Target, the AraC-type arabinose-binding/dimerisation domain-containing protein: MIKAYKLYTDADGNSRVATGYVPDRKNLDTYQLEFKETPSPASYDWHTAPFLQYVLTLTGTLEFTTSTGEVFIIQPGDVLLAADLTGKGHKWRLLDEHPWKRAYVRLRNLEDASFMEDETAP

Starting nanobody binder, numbered sequentially along its chain: QVQLVESGGGLVQAGGSLRLSCAASGFDVSINIFAWYRQAPGKQRELVAAILPGGSTFYADFVKGRFTISRGNAKNTVYLQMNSLSVEDTAVYYCATLIKTRTGLHKRYWGQGTQVTVSS

This is the structural model for those sequences.
Amino acid sequence: MIKAYKLYTDADGNSRVATGYVPDRKNLDTYQLEFKETPSPASYDWHTAPFLQYVLTLTGTLEFTTSTGEVFIIQPGDVLLAADLTGKGHKWRLLDEHPWKRAYVRLRNLEDASFMEDETAP
Amino acid sequence: QVQLVESGGGLVQAGGSLRLSCAASGFDVSINIFAWYRQAPGKQRELVAAILPGGSTFYADFVKGRFTISRGNAKNTVYLQMNSLSVEDTAVYYCATLIKTRTGLHKRYWGQGTQVTVSS
Repeated sequence: MIKAYKLYTDADGNSRVATGYVPDRKNLDTYQLEFKETPSPASYDWHTAPFLQYVLTLTGTLEFTTSTGEVFIIQPGDVLLAADLTGKGHKWRLLDEHPWKRAYVRLRNLEDASFMEDETAP
Repeated sequence: QVQLVESGGGLVQAGGSLRLSCAASGFDVSINIFAWYRQAPGKQRELVAAILPGGSTFYADFVKGRFTISRGNAKNTVYLQMNSLSVEDTAVYYCATLIKTRTGLHKRYWGQGTQVTVSS
């Protein structure tokens, strides 16, 4: 299983983060791939995801913060599903002198992502 | 319990140097991201430097090669060597770390801060 994070918007308009995974050896329907590089230093204040997309980080370490104050770290090899298309958004900061190099893989519908959310701990 | 205790602040003349220390307890410094932040009166707290578990570092643009973050694993301590200090560096300096919680997310912990005052 491949570990992943999902940013989503809750009923109150807050960005939230869920942990989960993407299934091994499952084809996903996607429509666009974009590679992007952002030099260090870099940050981006509160914003929503501009597209429903997977973000595949190749280099760089980032701190993400949701609008409820949840924090998670994205490192090389981490998978992020950006699905908080509305609401208060999230912010991020590059915590690395290496640039953030990543691929964006755009999805038409959320169900095409096949993201499987972890069960809540007891 | 997670604790971070900063030390090494004080009054220094412009052009001088200070070495800040952040002693950690309740966890291992070698496996967490550490950062130094600073906050001048009336300003927002800003990131100064960070060090990753693998040793990669980050410095804010205003650092301009004057500061060095490092980790002393044997003493469970993170350092900030500050050289060529100027009045604009006057602030309370905070050590921070991110520790993974049982849900897989991270929680940020702060030290109490140490004052750095640079006189002209």

All structures and outcomes here are computed predictions, not laboratory measurements.

## Step 1: T57R

Binder T57, in CDR2, shares a backbone-to-backbone hydrogen bond with target E97. What does T57R do?

Result: The design ranks better than the start and becomes the baseline. R57 only grazes target D96 and E97, so the gain may reflect general attraction to this acidic loop.

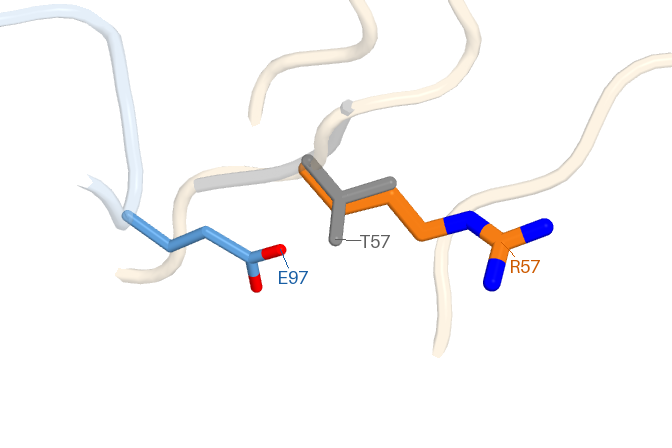
T57R beside target E97, with the old side chain gray, the new one orange and the target blue. The close-ups each come from a single predicted structure, whose polar contacts are dashed; some don't hold up in repeat predictions, and the text doesn't count them.

## Step 2: S56D and L98E

Binder S56 (CDR2) hydrogen-bonds to target D96, and binder L98 (CDR3) rests against target I73. How do S56D and L98E fare together?

Result: They rank far worse, with no reliable binding pose, and the baseline stays. Repulsion from target D96 and E63 is plausible, though neither swap is tested alone.

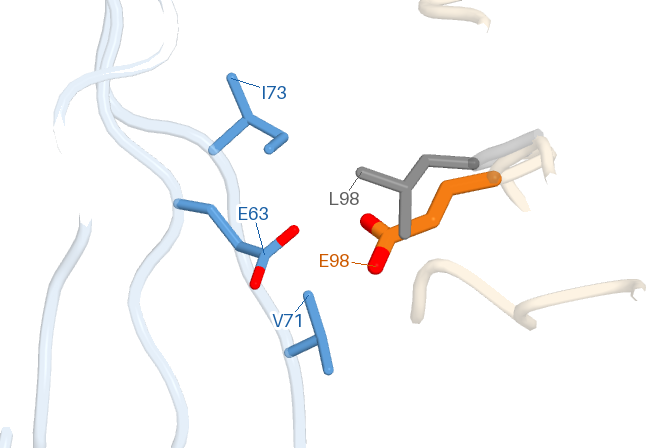
L98E laid onto the earlier pose, with target E63, V71 and I73.

## Step 3: L98Q and L105G

In the binder's CDR3, L98 contacts target I73 and L105 contacts target V17. What follows from L98Q with L105G?

Result: The predicted effect is strongly negative, and both swaps are dropped. The binder's placement becomes uncertain, perhaps because two hydrophobic side chains disappear at once.

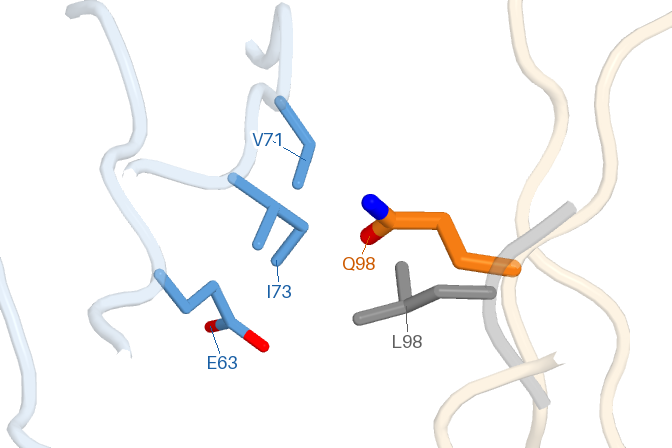
L98Q overlaid on the earlier pose, with target E63, V71 and I73.

## Step 4: R57N and T103Y

Binder R57 brushes target D96 and E97, while binder T103 (CDR3) has a backbone hydrogen bond with target T19. Where do R57N and T103Y leave the design?

Result: It ranks far worse and has no dependable pose, so the baseline holds. Losing the positive charge could matter, as could the tyrosine's bulk.

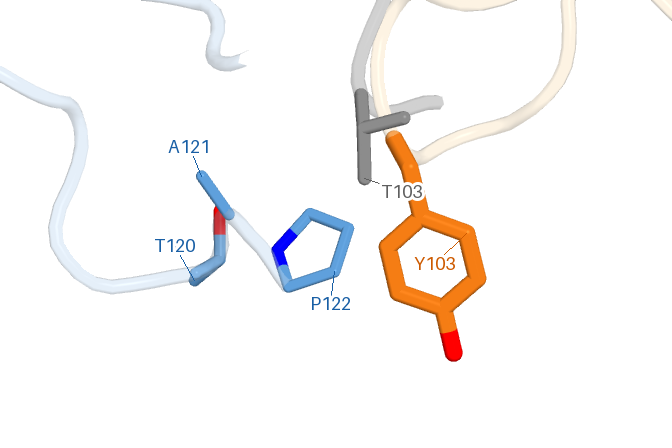
T103Y with target T120, A121 and P122.

## Step 5: H106Y

Binder H106, in CDR3, pairs its backbone with target V71 and lies against target V71 and I73. How does H106Y compare?

Result: This swap is expected to enhance affinity and joins the baseline. Y106 keeps those contacts and adds target F72, suggesting that the larger ring covers this hydrophobic strand better. Elsewhere, binder I33 gains contact with target L95, while binder L98 eases off target I73 and binder T103 loses its bond to target T19.

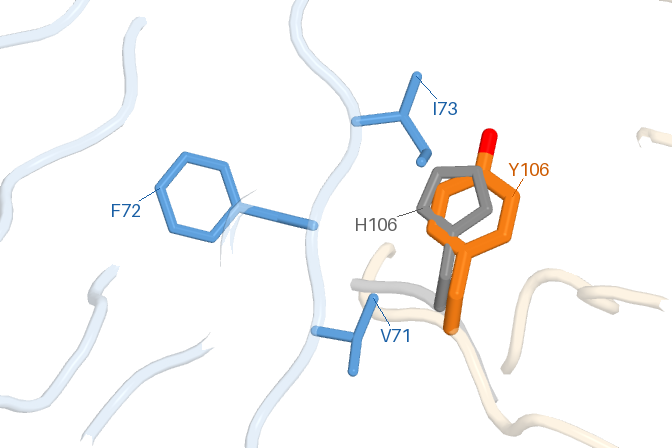
H106Y with target V71, F72 and I73.

## Step 6: L105Y

Binder L105 now sits against target V17 and E70. What happens with L105Y?

Result: A large reduction in affinity is predicted, and leucine stays. The variant cannot be placed with confidence, possibly because the site lacks room for a rigid ring.

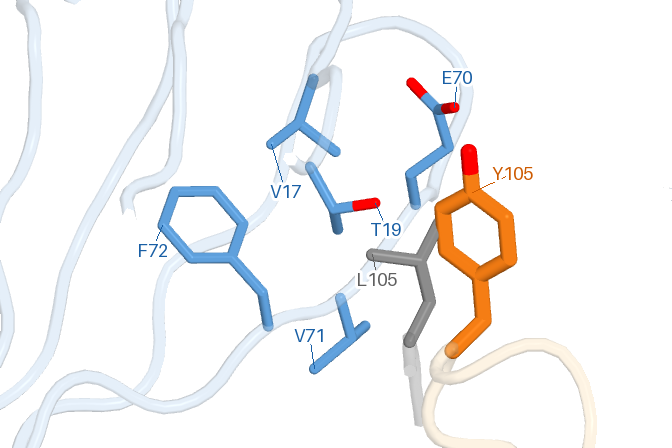
L105Y laid onto the earlier pose, with target V17, T19, E70, V71 and F72.

## Step 7: L52I

Binder L52, in CDR2, touches target T61, L95 and D96. Does moving its branch point through L52I matter?

Result: The ranking is about the same, and the baseline keeps leucine. I52 holds target T61 and L95 but not D96, which suggests that this last contact is dispensable.

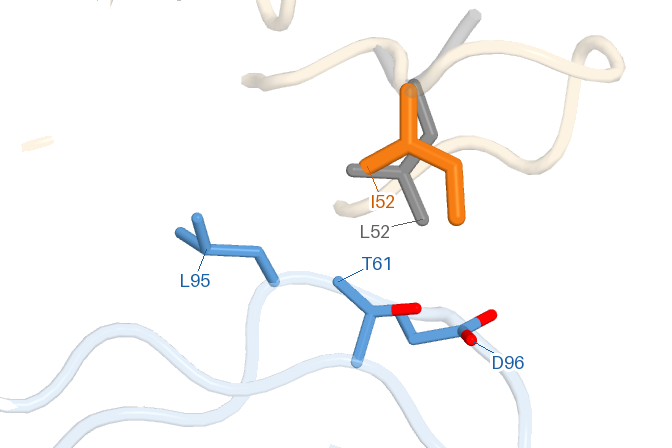
L52I with target T61, L95 and D96.

## Step 8: L98K and R108G

Binder L98 lightly contacts target E63, V71 and I73, and binder R108 (CDR3) forms a salt bridge with target E63. What is the effect of L98K with R108G?

Result: The pair ranks far worse, yields no trustworthy pose and is discarded. Glycine cannot form the salt bridge, a likely cost, but the lysine may also contribute.

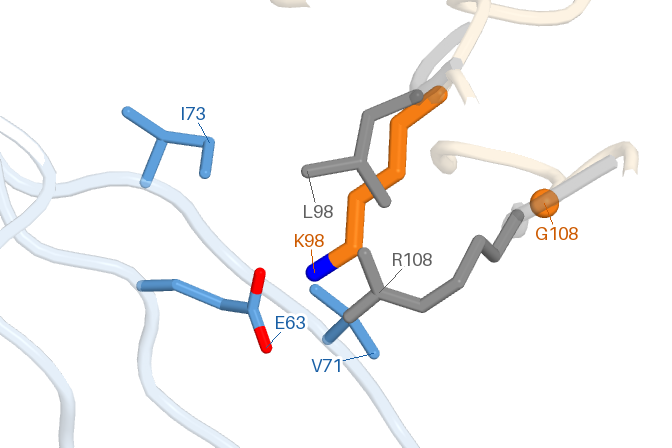
L98K and R108G overlaid on the earlier pose, with target E63, V71 and I73.

## Step 9: I33V

Binder I33, in CDR1, nestles against target I73 and L95. What comes of removing one carbon through I33V?

Result: The predicted effect is strongly negative, so isoleucine remains. V33 loses target I73 and only skims L95, although binder L98 gains contact with target V71. Spanning the two hydrophobic residues apparently takes isoleucine's reach.

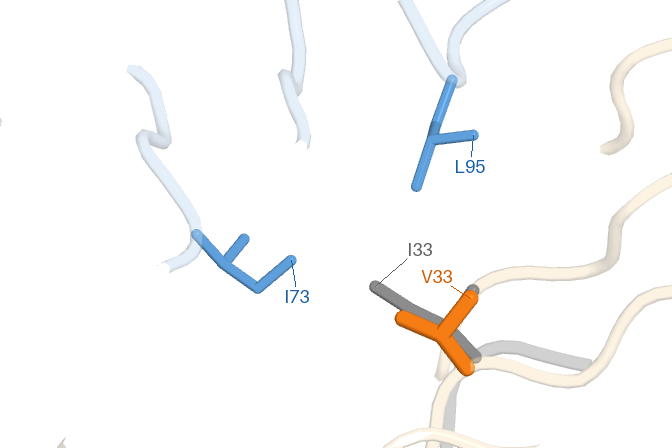
I33V with target I73 and L95.

## Step 10: F58I and T103F

Binder F58, in CDR2, lies against target P41, L94, L95 and D96, whereas binder T103 scarcely reaches target T19. How do F58I and T103F rank?

Result: They rank far worse, without a convincing pose, and neither is kept. Isoleucine may be a poor substitute for a broad ring, though the added bulk at binder position 103 could also be responsible.

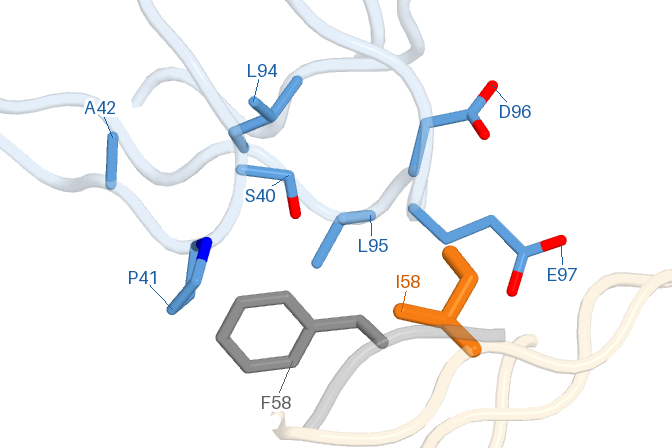
F58I with target residues including P41, L94, L95 and D96.

## Step 11: A50M and Y106W

Binder A50 (CDR2) just reaches target L95. Binder Y106 covers target V71, F72 and I73 and bonds to the V71 backbone. What do A50M and Y106W bring?

Result: They are expected to reduce affinity sharply, and the baseline stands. No clear pose emerges, and either larger side chain might crowd the interface.

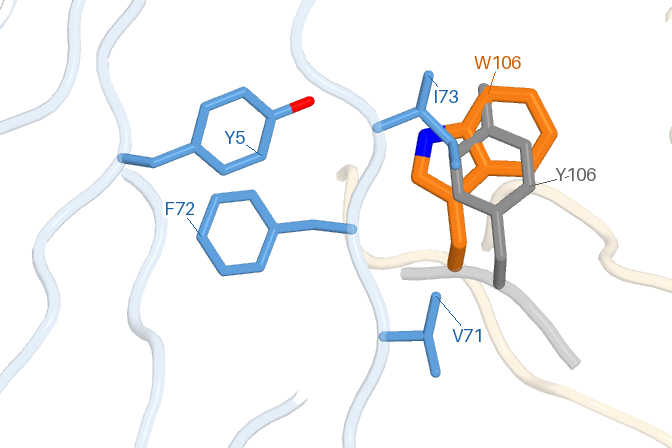
Y106W with target Y5, V71, F72 and I73.

## Step 12: A50F and S56N

Binder A50 has only marginal contact with target L95, and binder S56 hydrogen-bonds to target D96. What about A50F with S56N?

Result: This design ranks far worse and is set aside. F50 presses against target L95, but N56 merely brushes target D96 and E97. Binder F58 loses target L95, binder L105 loses target E70, and binder R57 loses the backbone bond it makes to target E97 in the baseline. The new ring may displace its neighbours, or the missing serine bond may loosen the loop.

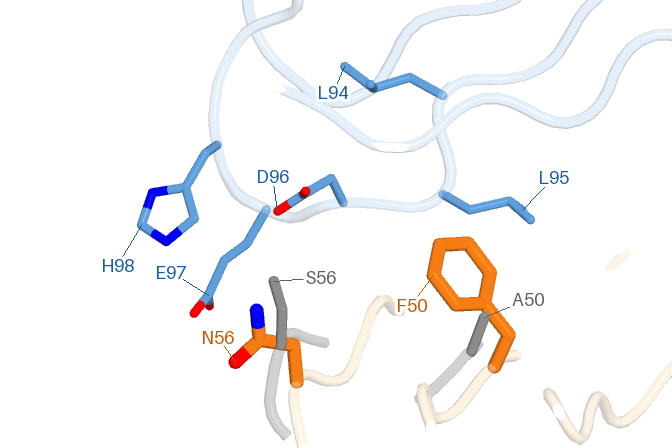
A50F and S56N with target L94, L95, D96, E97 and H98.

## Step 13: Y59R

Binder Y59, in CDR2, makes glancing contact with target P41. Does Y59R change anything?

Result: The predicted effect is roughly neutral, and the baseline is unchanged. R59 touches target P41 just as lightly, so this position probably contributes little.

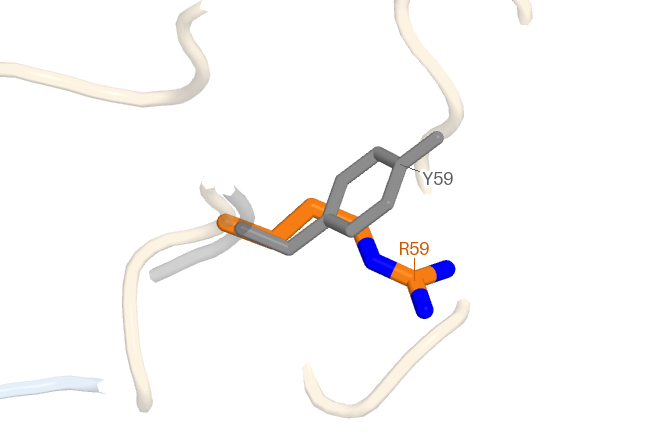
Y59R, with no target residue near enough to draw.

## Step 14: L52S

Binder L52 leans on target T61, L95 and D96. How does the small, polar replacement L52S do?

Result: It ranks worse and is not adopted. S52 makes no lasting target contact, and binder I33 loses target L95. Since isoleucine is tolerated, hydrophobic bulk seems to be what counts here.

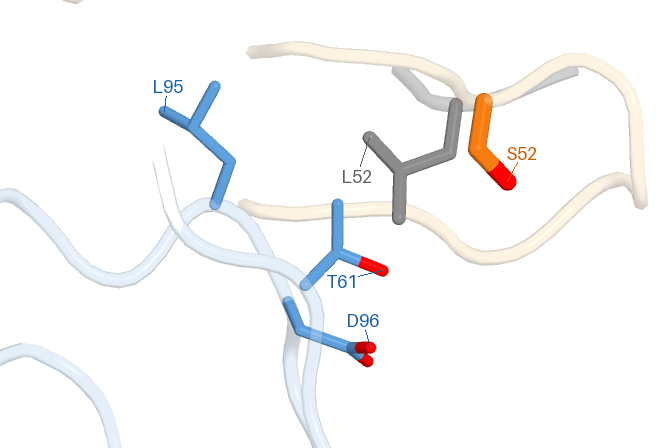
L52S with target T61, L95 and D96.

## Step 15: F34M and F58Y

Binder F34 (CDR1) has no consistent target contact, while binder F58 meets target P41, L94, L95 and D96. What do F34M and F58Y do together?

Result: The predicted effect is positive, and both enter the baseline. M34 still lacks a stable target contact, and Y58 keeps target P41, L94 and L95 but loses D96. Binder K100 is no longer close to target K3, which may ease repulsion. The swapped residues' own contacts do not explain the gain, and neither can be credited alone.

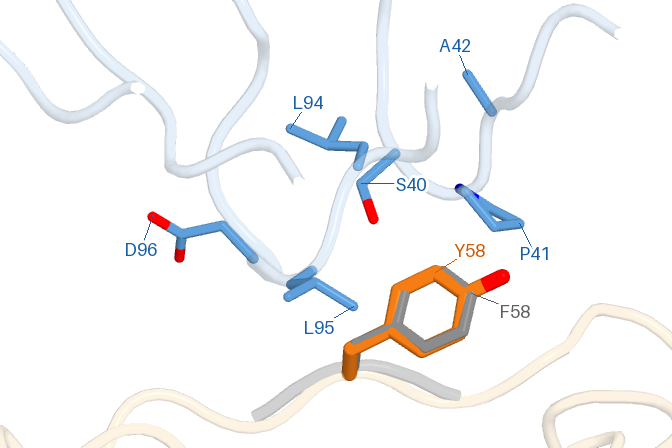
F58Y with target S40, P41, A42, L94, L95 and D96.

## What the predictions favor

The best design carries F34M, T57R, F58Y and H106Y. It ranks far better than the start, and its interface is predicted with moderate confidence.

Final sequence: QVQLVESGGGLVQAGGSLRLSCAASGFDVSINIMAWYRQAPGKQRELVAAILPGGSRYYADFVKGRFTISRGNAKNTVYLQMNSLSVEDTAVYYCATLIKTRTGLYKRYWGQGTQVTVSS

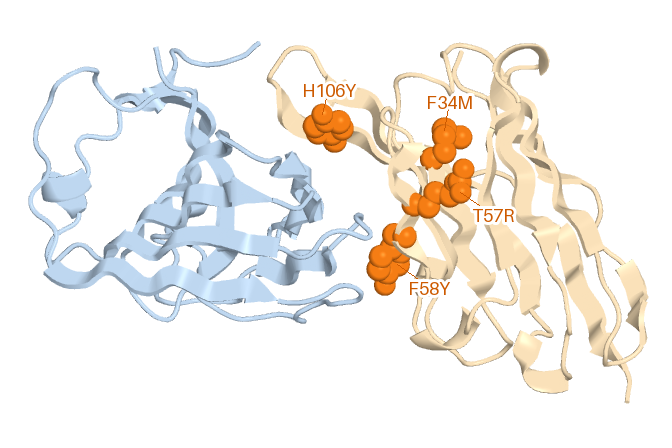
The final complex, with the target pale blue, the binder pale orange and side chains that differ from the start as orange spheres.

The predictions favor closely fitted hydrophobic contact with two parts of the target: the V71–I73 strand and the region around L95. On the binder, that means tyrosine at 106 along the strand, isoleucine at 33 bridging both parts, leucine or isoleucine at 52, and probably an aromatic ring at 58. Leucine is preferred over tyrosine at binder position 105, against target V17.

Around this core, the favored binder complements the target's acids: S56 bonds to target D96, R57 pairs its backbone with target E97, and R108 forms a salt bridge with target E63.

The predictions argue against shrinking binder positions 33 or 52. They also disfavor polar or charged residues at 98, extra bulk at 50 or 103, tryptophan at 106, and replacing S56 or R108, though these cautions rest only on paired swaps.